The site considered here, on a DUF982 domain-containing protein from Phyllobacterium, mixes charged side chains with small nonpolar ones and exposed backbone. A binder must cover the nonpolar surface while compensating any polar groups it takes away from water. The binder is a nanobody (VHH), numbered sequentially along its chain rather than by an antibody scheme.

Target sequence: MDDYRPFKIISVLRDGKSIGITSAYDAARYILEQWPEDAVGPKLETAKIILLKSLAHECSAAVARVAFVEGAKEAGIYIETSLRPPPTAKHGQRLGKRKPARRA

Starting nanobody: DVQLVESGGGVVQPGGSLRLSCVASGYTVSLLGVGWYRQAPGKEREKVAHIGVTGSTLYADSAKGRFTISRDESKNTVYLQMNSLRPEDTAAYYCRAYNGRTGKAYWGQGTLVTVSS

A model of the two together, with the target as the first chain:
Amino acid sequence: MDDYRPFKIISVLRDGKSIGITSAYDAARYILEQWPEDAVGPKLETAKIILLKSLAHECSAAVARVAFVEGAKEAGIYIETSLRPPPTAKHGQRLGKRKPARRA
Amino acid sequence: DVQLVESGGGVVQPGGSLRLSCVASGYTVSLLGVGWYRQAPGKEREKVAHIGVTGSTLYADSAKGRFTISRDESKNTVYLQMNSLRPEDTAAYYCRAYNGRTGKAYWGQGTLVTVSS
Repeated sequence: MDDYRPFKIISVLRDGKSIGITSAYDAARYILEQWPEDAVGPKLETAKIILLKSLAHECSAAVARVAFVEGAKEAGIYIETSLRPPPTAKHGQRLGKRKPARRA
Repeated sequence: DVQLVESGGGVVQPGGSLRLSCVASGYTVSLLGVGWYRQAPGKEREKVAHIGVTGSTLYADSAKGRFTISRDESKNTVYLQMNSLRPEDTAAYYCRAYNGRTGKAYWGQGTLVTVSS
């Protein structure tokens, strides 16, 4: 088991770009070093506590992942992850049923 | 661009109440993180309340139990209800909005609150 406590990738927006976070350690660092001050709420405060517990092996990385996602949703920076299997060549087959939308 | 216009400031006696409004235009307010900040003369600006995109709220210790932040999506407005006001609440109050998708933040011009007898 990696001391970083890896978990399924979480994608968040930063300055219009997607940032991937793959462990409890990286999530905790991101909060401390990169999280916008304007985006701190009670779910993020809870996530800080749970991330520290996960790094101390007091709860699972999956529990910490959920807490971090709730903080990211609260901040409006969470990018929804597809529930489809990781792409192997079939990703986007349903896109052929969607038309490109004109933007006003 | 997001524009924020505050209103509702004024002069009130200790123990009184005021409701501040922050009307947003140019963007849907429920997609923004919105905070109320205050700055008293000679002091640094401080956050007193915040409402997140999901509606979750956070308060500074000095505001807990006395101030309530809320959002009315139909009016694209965020409110700060301030009860049990004290002279130390005297400050210029500012609304600040943050767009998590663009990383841009916006300030209103502020509204003055004076608590004195």

All structures and effects are computed, by comparing predicted complexes, and none is measured. Each variant is built on the running best and judged against it. Changed residues belong to the nanobody, and their contact partners to the target.

## Variant 1

Y98→H alters a CDR3 tyrosine that lies against the target loop at P36, D38 and A39. Predicted affinity falls sharply, and the model finds no reliable binding mode. Histidine is smaller and more polar, so it probably covers this loop less well.

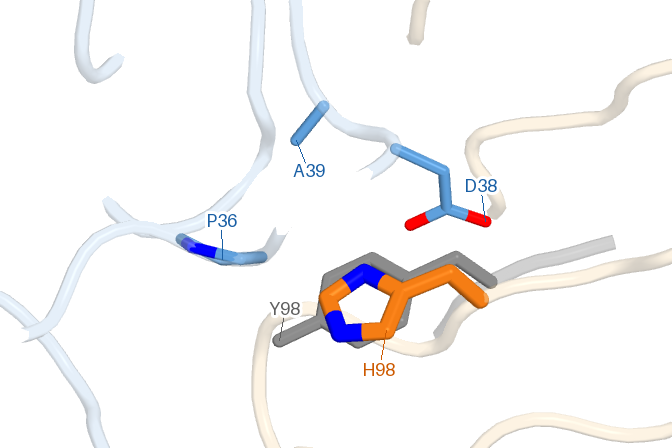
Y98→H beside target P36, D38 and A39, with the old side chain gray, the new one orange and target residues blue. Here and below, any dashes link polar atoms that lie close in one sampled model; the text counts only contacts that most of the models share.

## Variant 2

T54→K + Y98→H pairs the same histidine with a change in CDR2, where T54 rests on the target helix at K73 and E74. This is expected to be a far weaker binder, with no dependable pose. Y98→H fails on its own, so little is learned about the lysine.

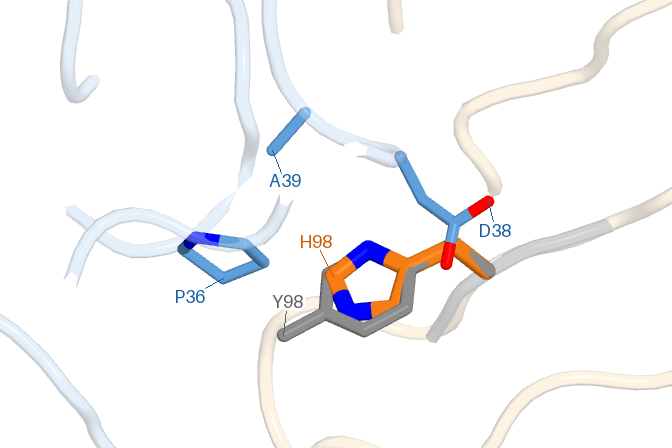
Y98→H near target P36, D38 and A39, overlaid on the earlier pose.

## Variant 3

In S56→N + T102→I, the CDR2 serine touches P42 and hydrogen-bonds to E74, while the CDR3 threonine only grazes D15 and G16. Predicted affinity drops steeply and the placement becomes uncertain. The longer asparagine may misalign the hydrogen bond, although the isoleucine could also contribute.

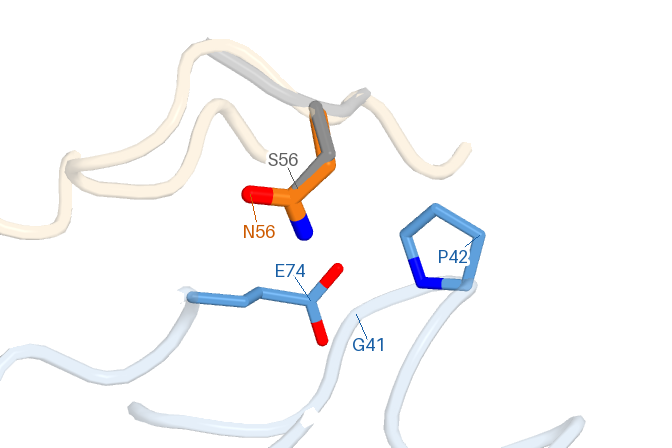
S56→N with target G41, P42 and E74, overlaid on the earlier pose.

## Variant 4

V53→T + R96→S involves both of the main binding loops. V53 in CDR2 lies on G76 and makes a backbone-to-backbone hydrogen bond with E74; R96 in CDR3 forms a salt bridge with D38. A much weaker binder is expected, and no clear pose emerges. Serine cannot supply the salt bridge and threonine makes a nonpolar contact more polar, so either could be responsible.

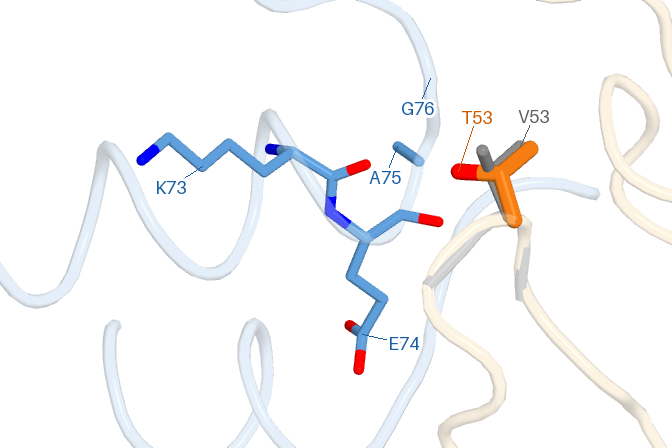
V53→T beside target K73 through G76, overlaid on the earlier pose.

## Variant 5

L58→N + G100→A replaces a CDR2 leucine that sits on G41 and a CDR3 glycine that skims L13, A75, G76 and I77. Predicted affinity falls a long way, leaving the complex poorly defined. Asparagine may be too polar to cover G41, or the added methyl group may crowd the target.

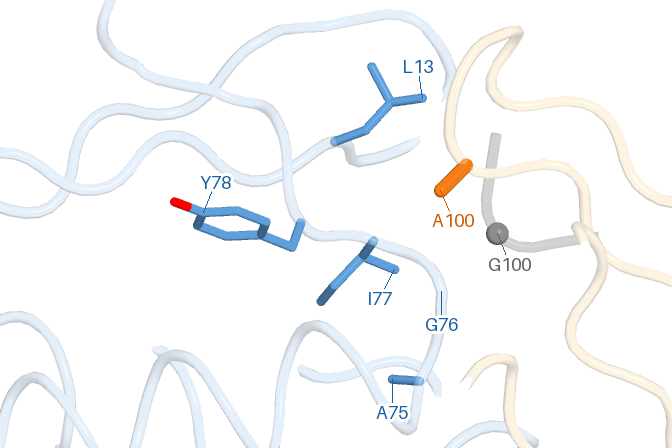
G100→A near target L13 and A75 through Y78.

## Variant 6

Y98→K + A105→H removes the ring from P36, D38 and A39 and enlarges a CDR3 alanine at the fringe of D38. The variant is expected to bind far more weakly and has no trustworthy pose. Lysine could in principle pair with D38, but it lacks the flat face that this loop seems to favor. The histidine's share is unknown.

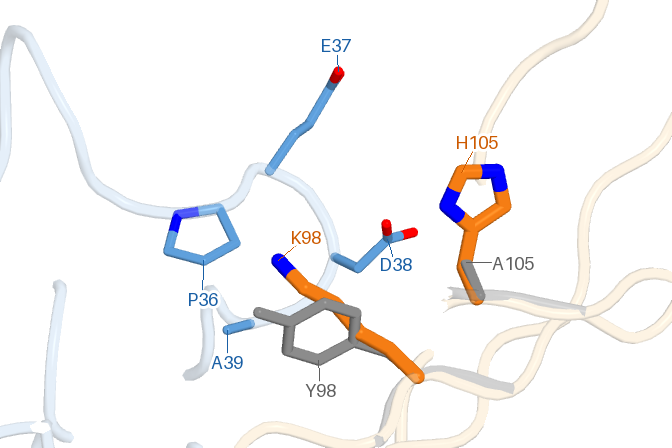
Y98→K + A105→H with target P36 through A39, overlaid on the earlier pose.

## Variant 7

S56→I + R96→K changes the hydrogen-bond partner of E74 and the salt-bridge partner of D38. There is a large fall in predicted affinity, and the docking is unreliable. Isoleucine has no hydroxyl, while lysine keeps the charge but not arginine's reach or forked tip. Either loss might suffice.

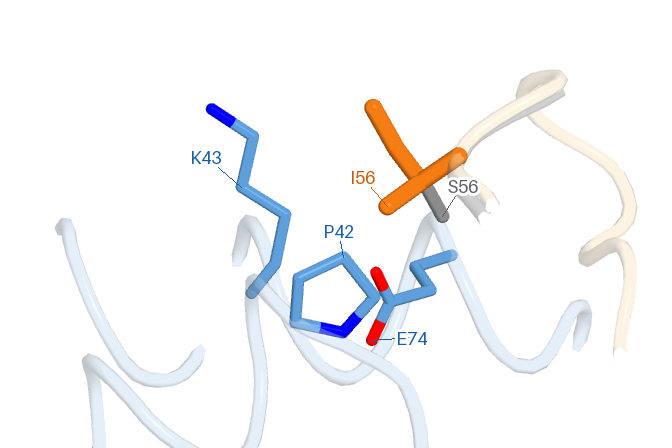
S56→I near target P42, K43 and E74, overlaid on the earlier pose.

## Variant 8

V53→I + L58→Y enlarges the CDR2 residues that meet E74 and G76, and G41, respectively. The result is expected to be a much weaker binder, without a settled pose. Both face glycines, where the target backbone is close, so extra width may be hard to accommodate at one or both.

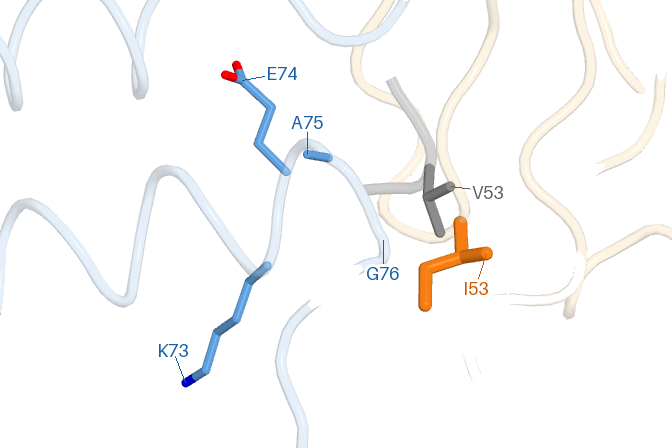
V53→I beside target K73 through G76.

## Variant 9

T57→Y + R101→K alters a CDR2 threonine in marginal contact with P42 and a CDR3 arginine lying against L13. Predicted affinity falls heavily, and the nanobody cannot be placed with confidence. The bulky tyrosine may disturb CDR2, but these peripheral contacts do not explain so large a loss.

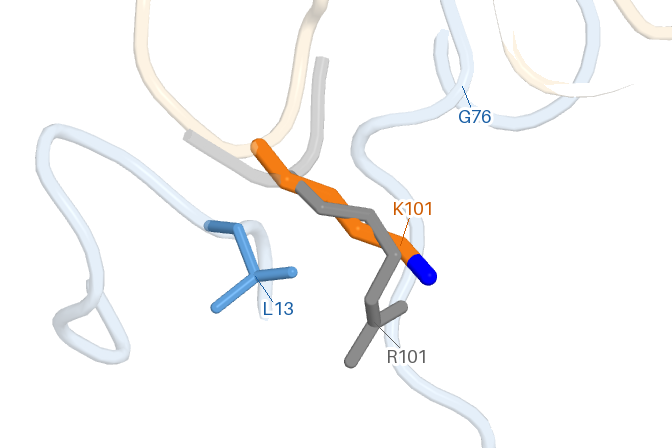
R101→K with target L13 and G76.

## Variant 10

G100→T + A105→W adds bulk at two lightly engaged CDR3 positions, one beside L13 and A75 through I77, the other beside D38. A far weaker binder is expected, again with an uncertain pose. A faint contact need not mean spare room, and glycine may also permit a loop shape that threonine resists.

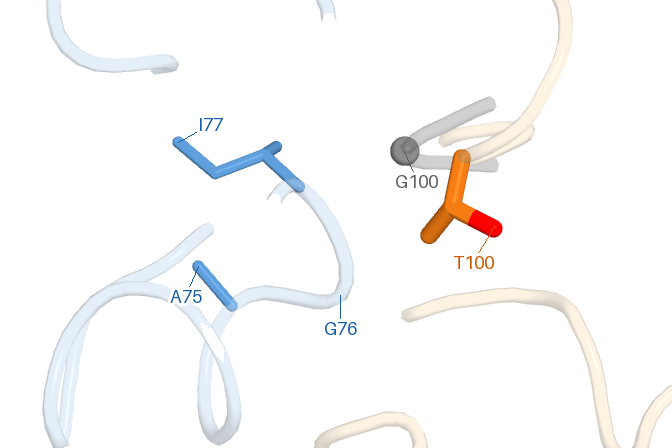
G100→T near target A75, G76 and I77.

## Variant 11

L31→K + L58→M changes a CDR1 leucine with no consistent target contact and the leucine over G41. Predicted affinity rises, and both changes enter the running best. M58 keeps G41 and also reaches V40, P42 and E45, while K31 makes no lasting contact. The flexible, unbranched methionine plausibly follows this surface better than leucine, though an indirect effect of K31 is not excluded.

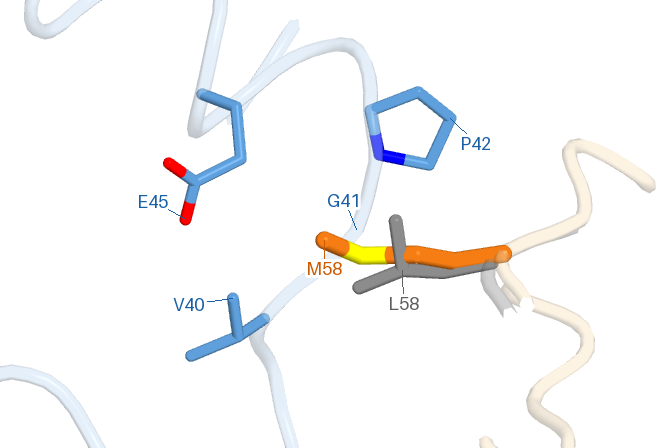
L58→M with target V40, G41, P42 and E45.

## Variant 12

G33→A + Y98→W replaces a CDR1 glycine that has no regular contact and the tyrosine on P36, D38 and A39. This variant is expected to be a stronger binder and becomes the running best. W98 retains the tyrosine's partners and adds A75 and I77, A33 brushes D38, and the nanobody's unchanged H50 now meets V40. The larger ring probably helps by bridging two target segments, consistent with the poor showing of histidine and lysine, but it is not tested apart from A33.

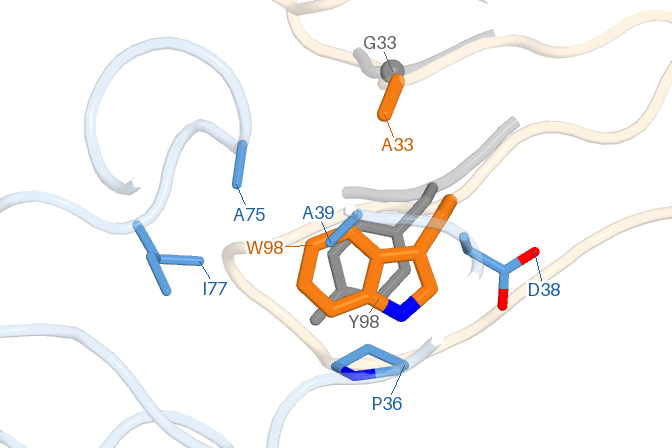
G33→A + Y98→W with target P36, D38, A39, A75 and I77.

## Variant 13

V53→K is a single change at the valine that covers G76 and bonds to the E74 backbone. Predicted affinity falls drastically, and no credible pose remains. Although lysine could make the same backbone bond, its long, charged side chain is probably ill suited to so close an approach.

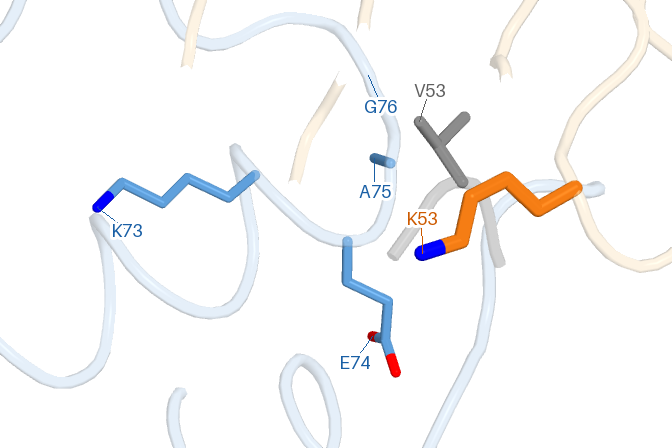
V53→K beside target K73 through G76.

## Variant 14

T54→Y + G100→S puts a ring where threonine meets K73 and E74, and a small polar group where glycine skirts L13 and A75 through I77. Binding is expected to be much weaker, with the complex unresolved. The ring may be too large, or position 100 may tolerate no side chain.

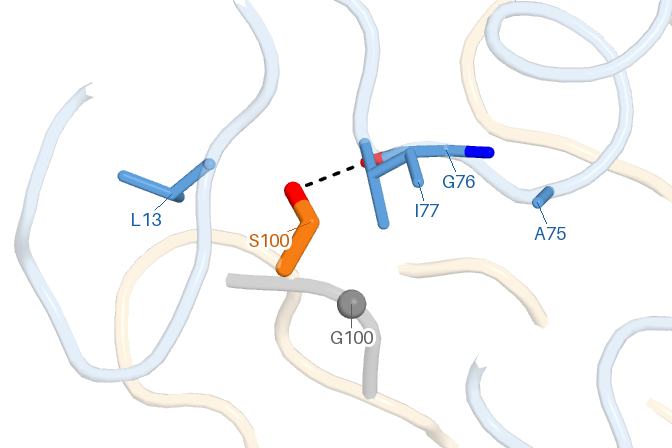
G100→S near target L13, A75, G76 and I77.

## Variant 15

V53→P + S56→R changes both residues that hydrogen-bond to E74, which also touch G76 and P42, respectively. Predicted affinity plunges and the pose is indeterminate. Proline lacks a backbone NH and constrains the loop, and arginine, despite its complementary charge, may not fit in serine's space.

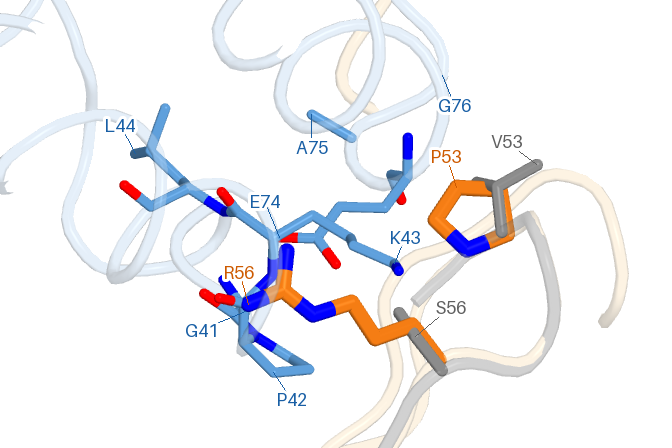
V53→P + S56→R with target G41 through L44 and E74 through G76, overlaid on the earlier pose.

## Variant 16

R96→E reverses the charge of the residue paired with D38. The nanobody is expected to be a far weaker binder and has no convincing placement. The likely cause is that repulsion between carboxylates replaces the salt bridge.

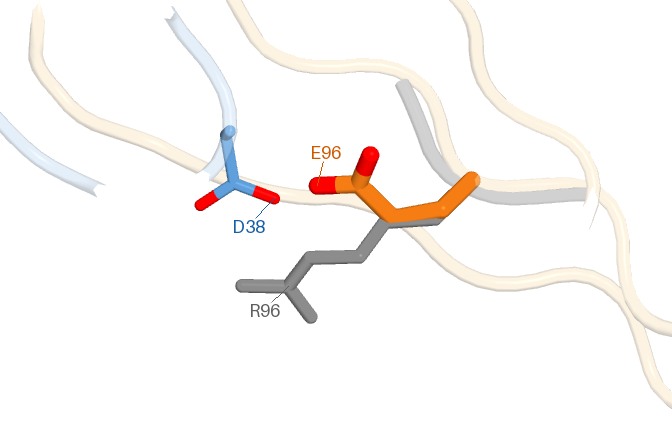
R96→E with target D38, overlaid on the earlier pose.

## Variant 17

R101→K is now made alone, at an arginine that only lightly touches L13 and G16 in the running best. Predicted affinity falls, though the pose remains defined. K101 lies against L13 and gains a backbone-to-backbone hydrogen bond with G16, so the contacts do not account for the decline. The milder outcome suggests that T57→Y contributes in variant 9, although the parent designs differ.

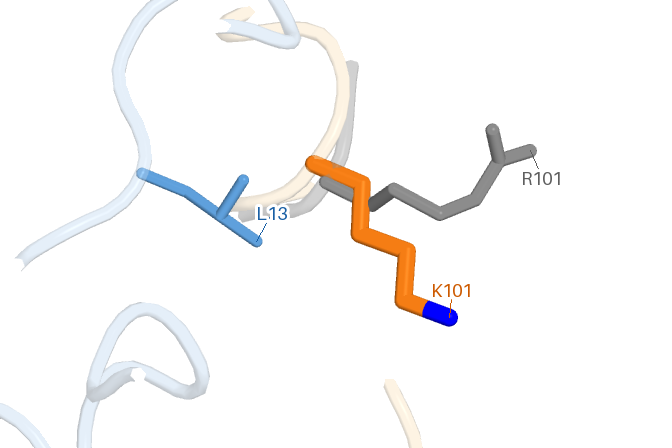
R101→K beside target L13.

## Variant 18

T54→I exchanges the threonine on K73 and E74 for a nonpolar residue that is also β-branched. Predicted affinity rises, and the change is carried forward. I54 keeps those partners and adds K43. Lysine and glutamate have hydrocarbon stems beneath their charged tips, and isoleucine probably covers these better than threonine does.

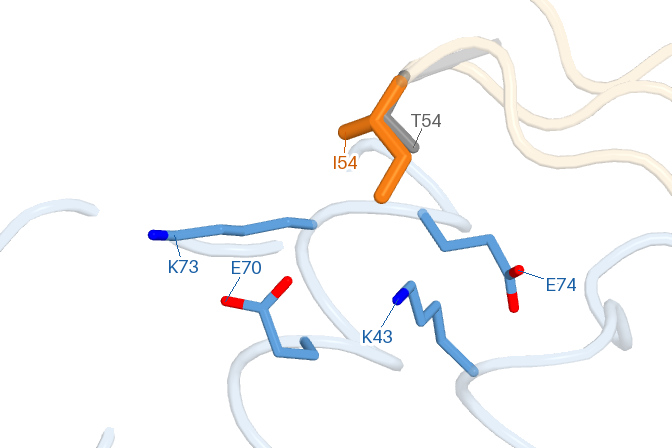
T54→I with target K43, E70, K73 and E74.

## Variant 19

I54→Y + G100→D replaces the isoleucine against K43, K73 and E74 and the glycine bordering L13 and A75 through I77. A much weaker binder is expected, with no reliable pose. Tyrosine may overfill its site, and aspartate brings charge to a largely nonpolar patch. As in variant 14, the two effects cannot be separated.

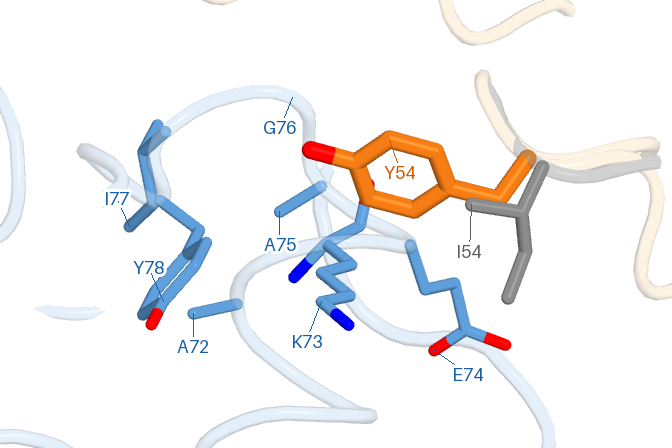
I54→Y near target A72 through Y78, overlaid on the earlier pose.

## The resulting design

Variant 18 is the best overall, carrying L31→K + G33→A + T54→I + L58→M + Y98→W. Its predicted affinity is far above that of the starting nanobody, and its interface is modelled with confidence.

Final nanobody: DVQLVESGGGVVQPGGSLRLSCVASGYTVSKLAVGWYRQAPGKEREKVAHIGVIGSTMYADSAKGRFTISRDESKNTVYLQMNSLRPEDTAAYYCRAWNGRTGKAYWGQGTLVTVSS

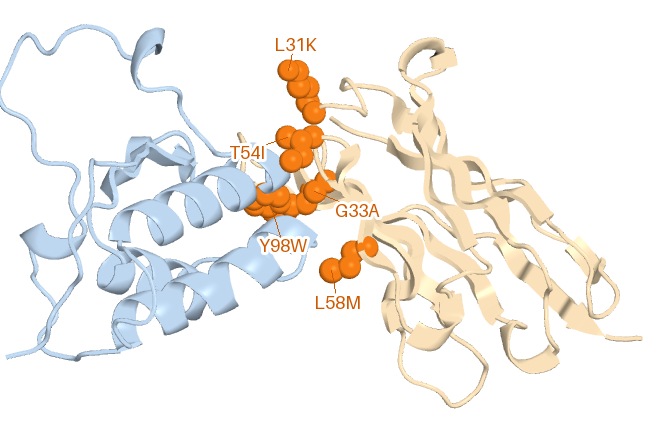
The whole final complex, with the target pale blue, the nanobody pale orange and side chains that differ from the start as orange spheres.

## What the site favors

The predictions favor keeping the polar anchors: nanobody R96 paired with target D38, and S56 and the backbone of V53 hydrogen-bonded to target E74. Around these, they favor fuller nonpolar coverage. That means a large aromatic at 98 spanning the target's P36–A39 loop, A75 and I77; a flexible hydrophobic chain at 58 along V40–P42, with H50 also on V40; and a compact aliphatic residue at 54 against K43, K73 and E74. Of these three gains, only the one at 54 is isolated.

The clearest things to avoid are histidine at 98, lysine at 53, glutamate at 96 and, less severely, lysine at 101. Replacing S56 or G100, or placing tyrosine at 54 or 58, also accompanies large predicted losses, though always alongside another change. Despite the site's many charges, the predictions favor well-fitted nonpolar surface over adding charged groups at the contacts.